Biochemist: An arginine stands out at this site, wedged in sequence between another arginine and a proline. It belongs to our target, a ChrR-like cupin domain-containing protein from unclassified Candidatus Rokubacteria.

The target sequence is: MIPAPVSLFVNAGDVAWTERRPGVSLKVLWEDPDGRHKAMLMRYAPGATIPRHRHLGDEQIFVLEGSVADDTGVCTAGNYARRPPGCLHSVVSETGALVFAVTSGPTEVL

The starting minibinder, 81 residues long, is: GLRRALREVAERFVAELPRRYGLLDADQFYDKVRPGADRMMDEALRRAGVRPRDVSRREVERALYDELEEASAEFNRRAAQ

Folding the sequences together gives this model.
């Protein structure tokens, strides 16, 4: 018997930050069983970067605090950006940032 | 120098990943790097003859990750040829 699906409620304060690389941390709020889809918070220290990478799935972000930029634009607090499959970029946060992100596939470090 | 030692340590680490774990995406890559980062920095400092108190550990860590990421990118370029 498969139980009916129900809402998931997560108190983000109960989830620990894990540093991905110097100055960039993440906190996975939800991940499907295959690990293909994730919802997470990302935290950038001022000046932190993510080196050049390619998104193999879709990434959608909403900036909660500060800003993040790549060579095509800046996403500031209260705003949205989408990285479609195949998107290739590096990311910097001069101010630092807190970002909500949803991904539907892995990234490839280049 | 220290940067060369970091490169050598990083290249060795990346070269072993496919044999130990198979091919990795970025999430898996960073998950394998993080537990070994302190050990890799300590080894590079030893190889270069640099005392830990004479350098910023934060700057050494940034440099190590730069070298790890470059080594990974070089591996991927060769695999695509």
């Amino acid at each position: 018997m498969i139980p009916a699906p129900v809402s998931l409620f997560v108190n983000a304060g109960d989830v620990a930050w894990t540093e991905r690389r110097p100055g960039v941390s993440l906190k996975v709020l939800w991940e499907d069983p295959d690990g293909r889809h994730k919802a997470m918070l990302m935290r950038y220290a001022p000046g932190a970067t993510i080196p050049r990478h390619r998104h193999l799935g879709d990434e959608q972000i909403f900036v909660l605090e500060g800003s993040v930029a790549d060579d095509t634009g800046v996403c500031t607090a209260g705003n949205y950006a989408r990285r479609p499959p195949g998107c290739l970029h590096s990311v910097v946060s001069e101010t630092g940032a807190l970002v909500f992100a949803v991904t539907s596939g892995p990234t490839e470090v280049l | 120098g220290l940067r060369r030692a970091l490169r050598e340590v990083a290249e060795r680490f990346v070269a072993e990943l496919p044999r130990r774990y198979g091919l990795l995406d970025a999430d898996q890559f960073y998950d394998k790097v993080r537990p070994g980062a302190d050990r890799m920095m300590d080894e590079a400092l030893r190889r270069a003859g640099v005392r830990p108190r004479d350098v910023s550990r934060r700057e050494v860590e940034r440099a190590l990750y730069d070298e790890l990421e470059e080594a990974s990118a070089e591996f991927n370029r060769r695999a695509a040829q």

How do they meet?

Structural biologist: All the structures and outcomes here are computed, and only experiments could confirm them. That arginine, target Arg21, pairs with Glu69 and lies against Tyr65, both on binder helix 3. From helix 2, binder Asp27 forms salt bridges with target Arg20 and Lys38. Each round edits the parent sequence, meaning the best design so far, and only improvements are carried forward.

Biochemist: What happens with R34Q+E69R?

Structural biologist: Computed binding goes down sharply. Binder Arg34, on helix 2, originally hydrogen-bonds to the backbone of target Glu19. Glutamine shortens that reach, while E69R puts a positive charge where target Arg21 had an acidic partner. Repulsion is plausible, but the variant cannot be placed reliably.

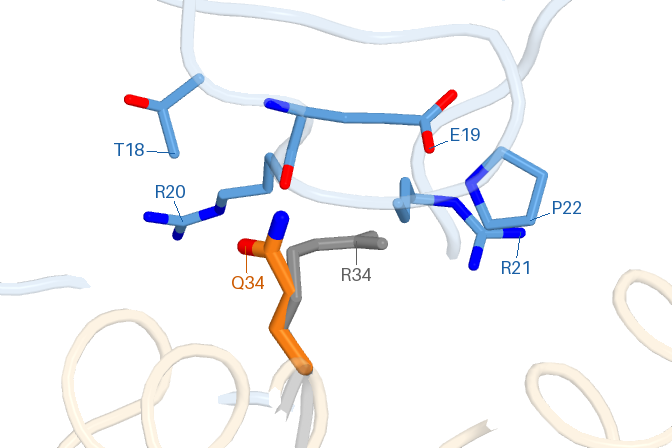
R34Q is overlaid on the parent pose near target Glu19, with the old side chain gray, the new one orange and target residues blue. Each close-up shows one of several predicted models, with close polar atoms joined by dashes; some don't hold up in repeat predictions, and the text doesn't count them.

Biochemist: And A26V+R34L+N76Q?

Structural biologist: The modelled interface deteriorates badly, leaving no trustworthy pose. In the parent sequence, Ala26 on helix 2 bonds backbone to backbone with target Thr107, and Asn76 on helix 3 bonds to the backbone of target Val109. Larger residues might upset that spacing, and leucine's side chain cannot hydrogen-bond as Arg34 does.

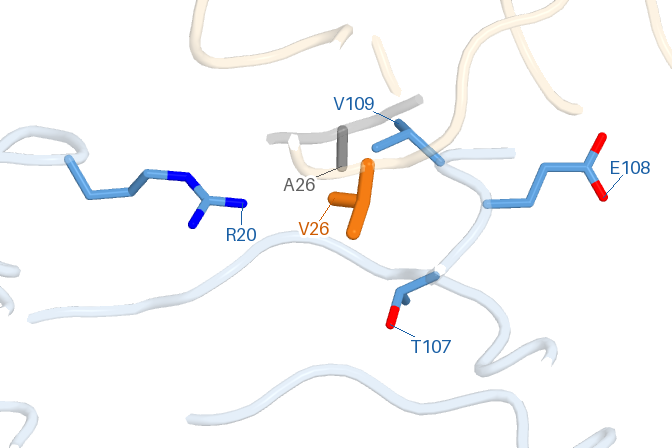
A26V is shown with target Arg20, Thr107 and Val109.

Biochemist: How does D25P+D27L+R62K fare?

Structural biologist: It underperforms severely in silico, and its placement is uncertain. Leucine cannot reproduce the salt bridges of binder Asp27. Proline may also constrain the loop where Asp25 rests against target Pro106, whereas Arg62, on helix 3, only grazes target Pro22.

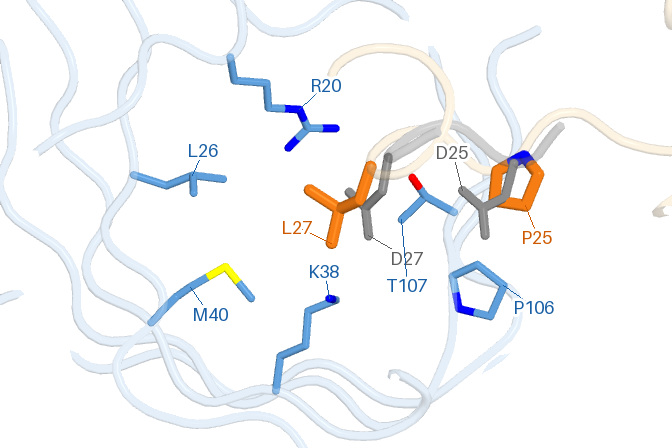
D27L and D25P appear with target Arg20, Lys38 and Pro106.

Biochemist: What about R34K+Y65F?

Structural biologist: This pair is predicted to be harmful. Lysine keeps the charge of Arg34, and phenylalanine keeps the ring that Tyr65 lays against target Arg21 and Pro22. The missing guanidinium or hydroxyl could matter, but no dependable pose shows how.

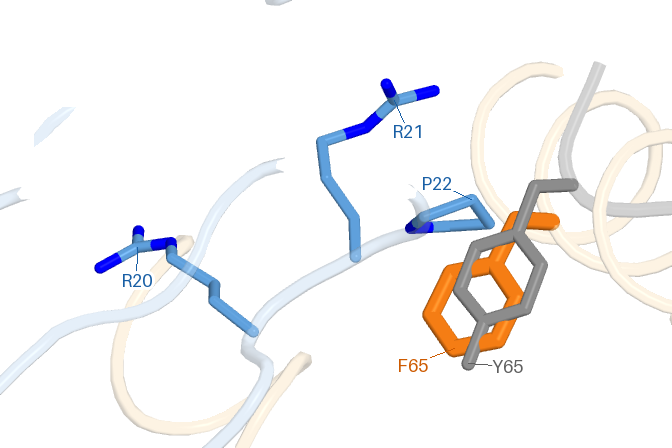
Y65F is drawn beside target Arg21 and Pro22.

Biochemist: What does Y30S+R34Y do?

Structural biologist: It is expected to hurt greatly. Tyr30, on binder helix 2, normally leans on target Arg20, and serine offers little surface to cover an arginine. The backbone bond from Arg34 may go too, though the new contacts are unresolved.

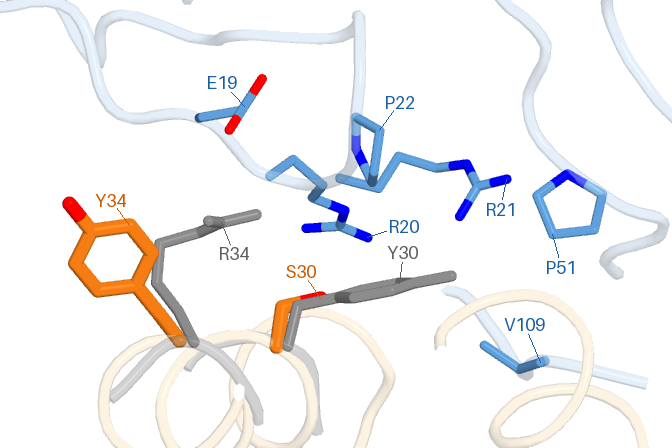
R34Y and Y30S are overlaid on the parent pose near target Glu19 and Arg20.

Biochemist: And E61A+Y65R+E69P?

Structural biologist: Computed binding falls steeply, with no clear docking arrangement. On helix 3, alanine removes the acid that Glu61 holds near target Glu19. However, arginine replaces a ring beside the positive target Arg21, and proline deletes the salt-bridging Glu69 and probably distorts the helix.

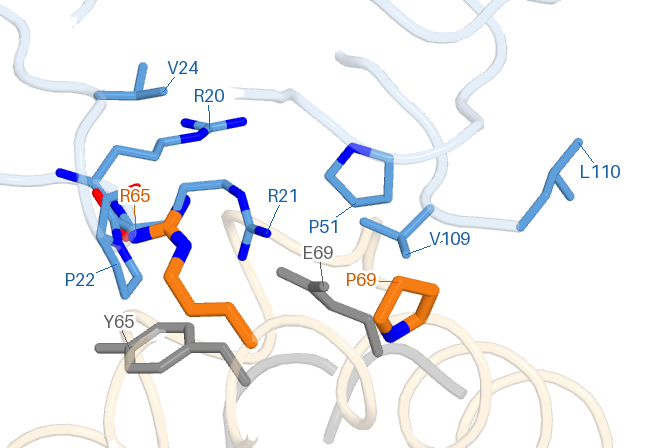
E69P and Y65R are superimposed on the parent pose by target Arg21, Pro22 and Pro51.

Biochemist: What comes of D25Q+D27V+Y65F?

Structural biologist: The modelled interface deteriorates greatly. The binder gives up neighboring acids, including the partner of target Arg20 and Lys38. Lost charge pairing is a reasonable inference, although the variant's position is unsettled.

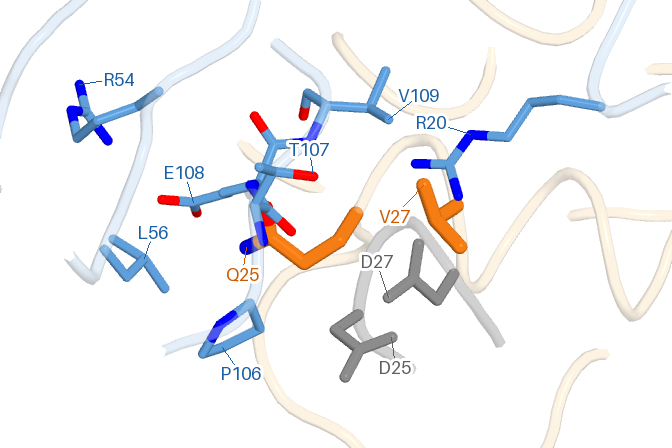
D25Q and D27V are laid onto the parent pose near target Arg20 and Pro106.

Biochemist: How about D27T+Y65F+N76G?

Structural biologist: This also underperforms by a wide margin in silico, without a credible pose. Threonine is polar but lacks the charge of Asp27. Glycine removes the amide that reaches target Val109 and may loosen helix 3.

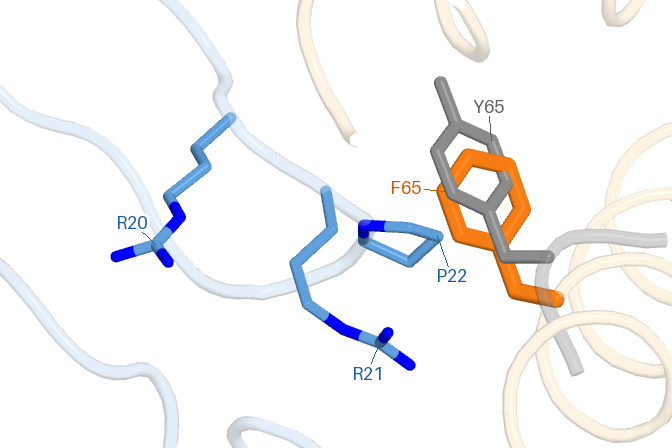
Y65F appears alongside target Arg20, Arg21 and Pro22.

Biochemist: What is the result of D25M+R34Q+R62I+E69I?

Structural biologist: Computed binding goes down. Every edit replaces a charged side chain with a neutral one. Isoleucine might still touch target Pro51, as Glu69 does, but cannot form a salt bridge with target Arg21. The resulting geometry is uncertain.

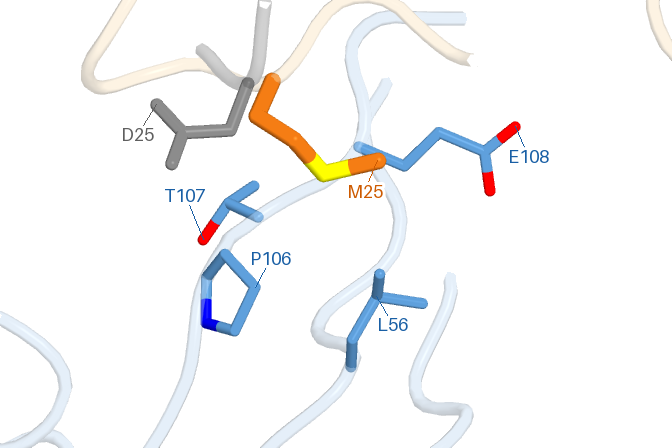
D25M is shown with target Pro106 and Thr107.

Biochemist: And A26M+E61I+R62F+N76F?

Structural biologist: The set is expected to hurt, and it yields no convincing placement. Methionine adds bulk beside target Thr107, while phenylalanine cannot supply the hydrogen bond of Asn76. Extra hydrophobic surface may suit this exposed target backbone poorly.

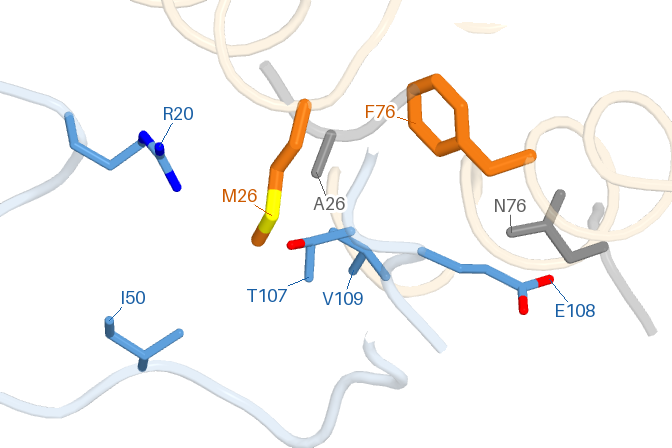
A26M and N76F are drawn with target Thr107 and Val109.

Biochemist: Where does D27T+E61Y+E69R lead?

Structural biologist: To a large drop in computed binding, so the starting design remains the parent sequence. Tyrosine removes the like charge near target Glu19, but the acids facing target Arg20, Lys38 and Arg21 disappear as well. Their loss may dominate, though the pose is too doubtful to tell.

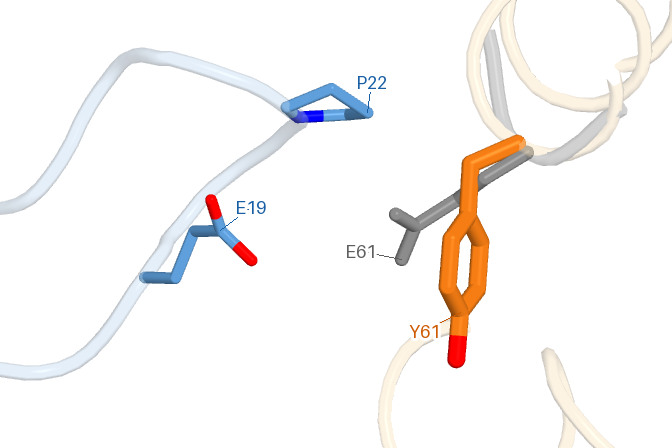
E61Y is overlaid on the parent pose beside target Glu19 and Pro22.

Biochemist: What about Q28E+E70R?

Structural biologist: The modelled interface improves, and this becomes the parent sequence. Position 28 on helix 2 and position 70 on helix 3 make no persistent target contact before or after. Binder Arg62 now settles against target Pro22, but the contacts do not explain how the edits help.

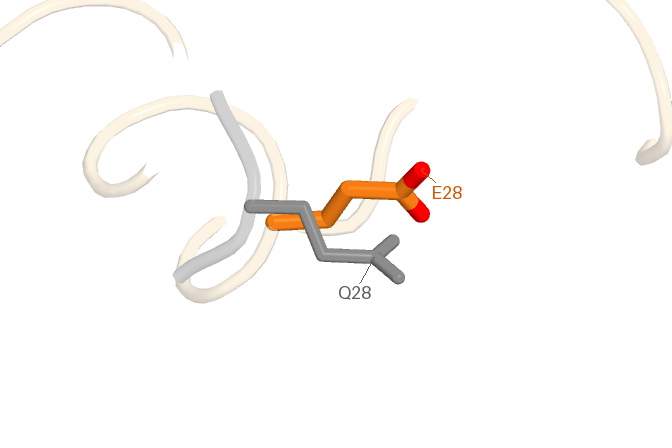
Q28E is shown with no target residue close enough to draw.

Biochemist: How does Y21H+E61K+S72H+F75L fare?

Structural biologist: It outperforms the parent sequence in silico, and all these edits are kept. Lys61 forms a salt bridge with target Glu19, turning likely repulsion into attraction. Further along helix 3, His72 rests on target Val109, which serine only brushed, and Ala73 joins it. Binder positions 21, on helix 1, and 75 have no lasting contact either way.

Meanwhile, binder Asp25 loses a hydrogen bond to the backbone of target Thr107, and binder Arg58 lets go of target Glu19 and Pro22. The new pairing and packing plausibly outweigh these losses, but no edit is isolated.

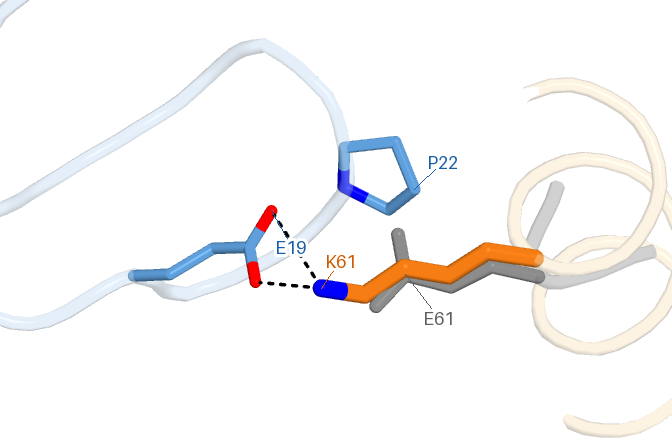
E61K appears with target Glu19 and Pro22.

Biochemist: And K61R+E69D?

Structural biologist: That is predicted to be very harmful. Yet Arg61 still pairs with target Glu19, and Asp69 still meets target Arg21 and Pro51. Binder Leu23, Asp25 and Tyr30 even gain contacts with target Glu108, Thr107 and Arg21, respectively. Side-chain length might matter, but the contacts leave this loss unexplained.

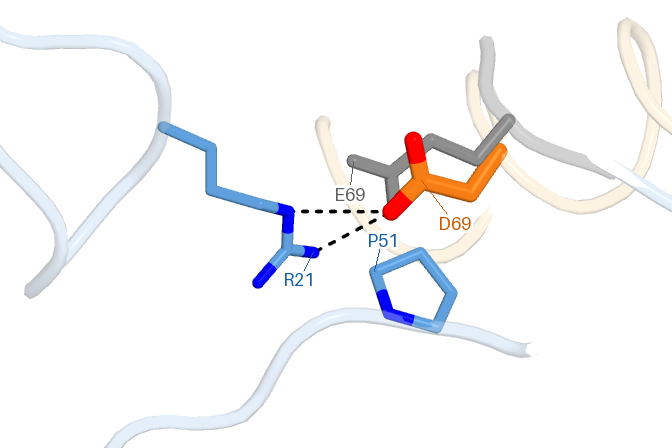
E69D is drawn with target Arg21 and Pro51.

Biochemist: What happens with D25S+A26M+Y30V?

Structural biologist: Computed binding drops heavily, and no reliable pose emerges. In the parent sequence, Tyr30 lies across target Arg20 and Arg21, which valine is probably too small to span. The other edits could disturb the close approach to target Pro106 and Thr107.

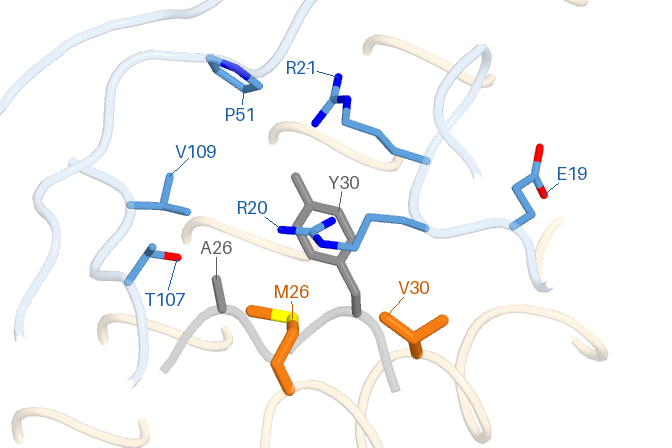
Y30V and A26M are shown with target Arg20, Arg21 and Thr107.

Biochemist: What does A26K+D27Y+R77W do?

Structural biologist: The modelled interface deteriorates severely, leaving the arrangement unclear. Adding lysine while removing Asp27 makes helix 2 more positive, probably a poor match for target Arg20 and Lys38. On helix 3, bulky tryptophan replaces an arginine that only skims target Leu110.

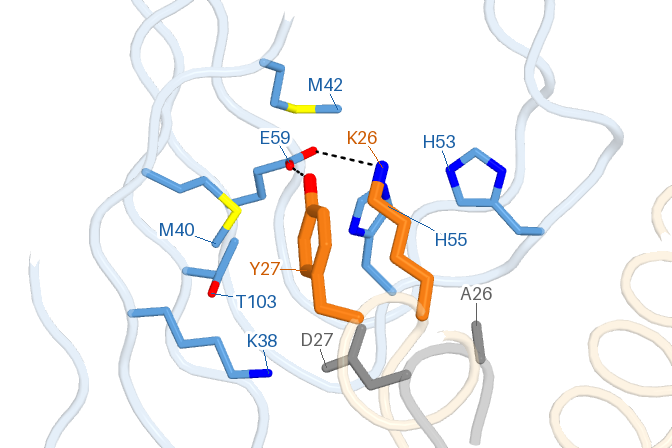
D27Y and A26K appear with target Lys38, Met40 and His53.

Biochemist: How about P18A+R58E+D66E?

Structural biologist: Computed binding goes up greatly, making this the parent sequence. Binder positions 18 and 58 have no stable target contact before or after, and position 66 gives up a marginal touch on target Arg21. The contacts therefore offer no explanation. Alanine in helix 1 and Glu66 in helix 3 favor helices more than the residues they replace, so a steadier fold is one possibility.

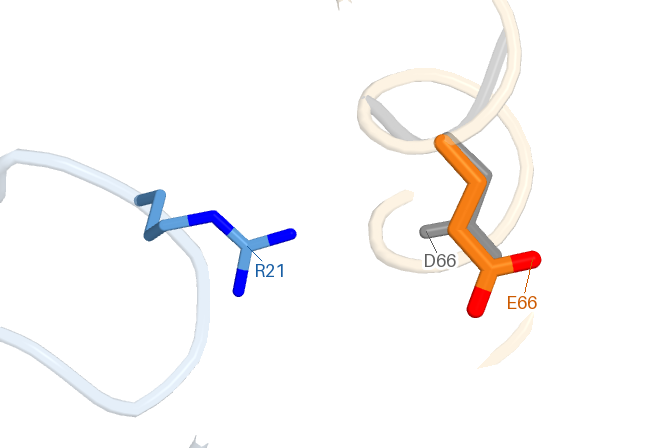
D66E is shown near target Arg21.

Biochemist: And D25S+R62Y+N76S+R77Q?

Structural biologist: It underperforms badly in silico and is set aside. In the parent sequence, Asn76 and Arg77 hydrogen-bond to the backbone of target Val109 and Leu110, and shorter replacements may not reach. The side chains beside target Pro106 and Pro22 change too, and without a firm pose the cause stays open.

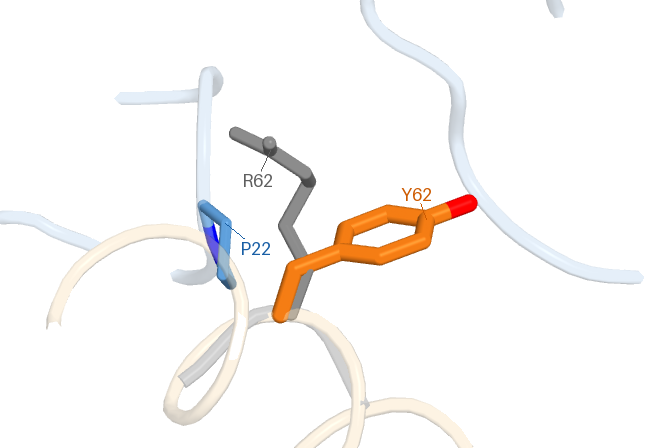
R62Y is laid onto the parent pose beside target Pro22.

Biochemist: Which design comes out best overall?

Structural biologist: The one carrying P18A+Y21H+Q28E+R58E+E61K+D66E+E70R+S72H+F75L. It far outperforms the start in silico, with a confidently predicted interface.

Its sequence is: GLRRALREVAERFVAELARRHGLLDADEFYDKVRPGADRMMDEALRRAGVRPRDVSREEVKRALYEELERAHAELNRRAAQ

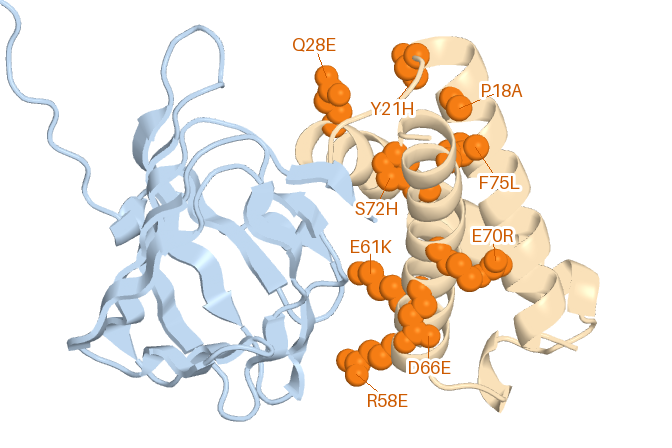
The final complex shows the target in pale blue and the binder in pale orange, with side chains that differ from the start as orange spheres.

Biochemist: So what does this target want from a binder?

Structural biologist: The predictions favor matched charges: binder Asp27 against target Arg20 and Lys38, Glu69 against target Arg21, and Lys61 against target Glu19. They also favor aromatic cover, with binder Tyr30 over those arginines and Tyr65 on target Arg21 and Pro22. Binder Arg34 stays, now resting on target Thr18.

Along the target's C-terminal stretch, the favored design puts Asp25 on target Pro106, a small Ala26 against target Thr107, and His72 and Ala73 on target Val109, with Ala73 also touching target Leu110. Binder Asn76 and Arg77 supply hydrogen bonds to the backbone there.

Because the edits come in groups, these individual preferences are inferences, and positions outside the interface appear to matter too. The predictions disfavor combinations that remove the acids at binder positions 27 and 69, enlarge Ala26, shrink Tyr30, or replace Arg34 or Asn76. Even swaps that preserve charge and salt bridges can lower computed binding sharply.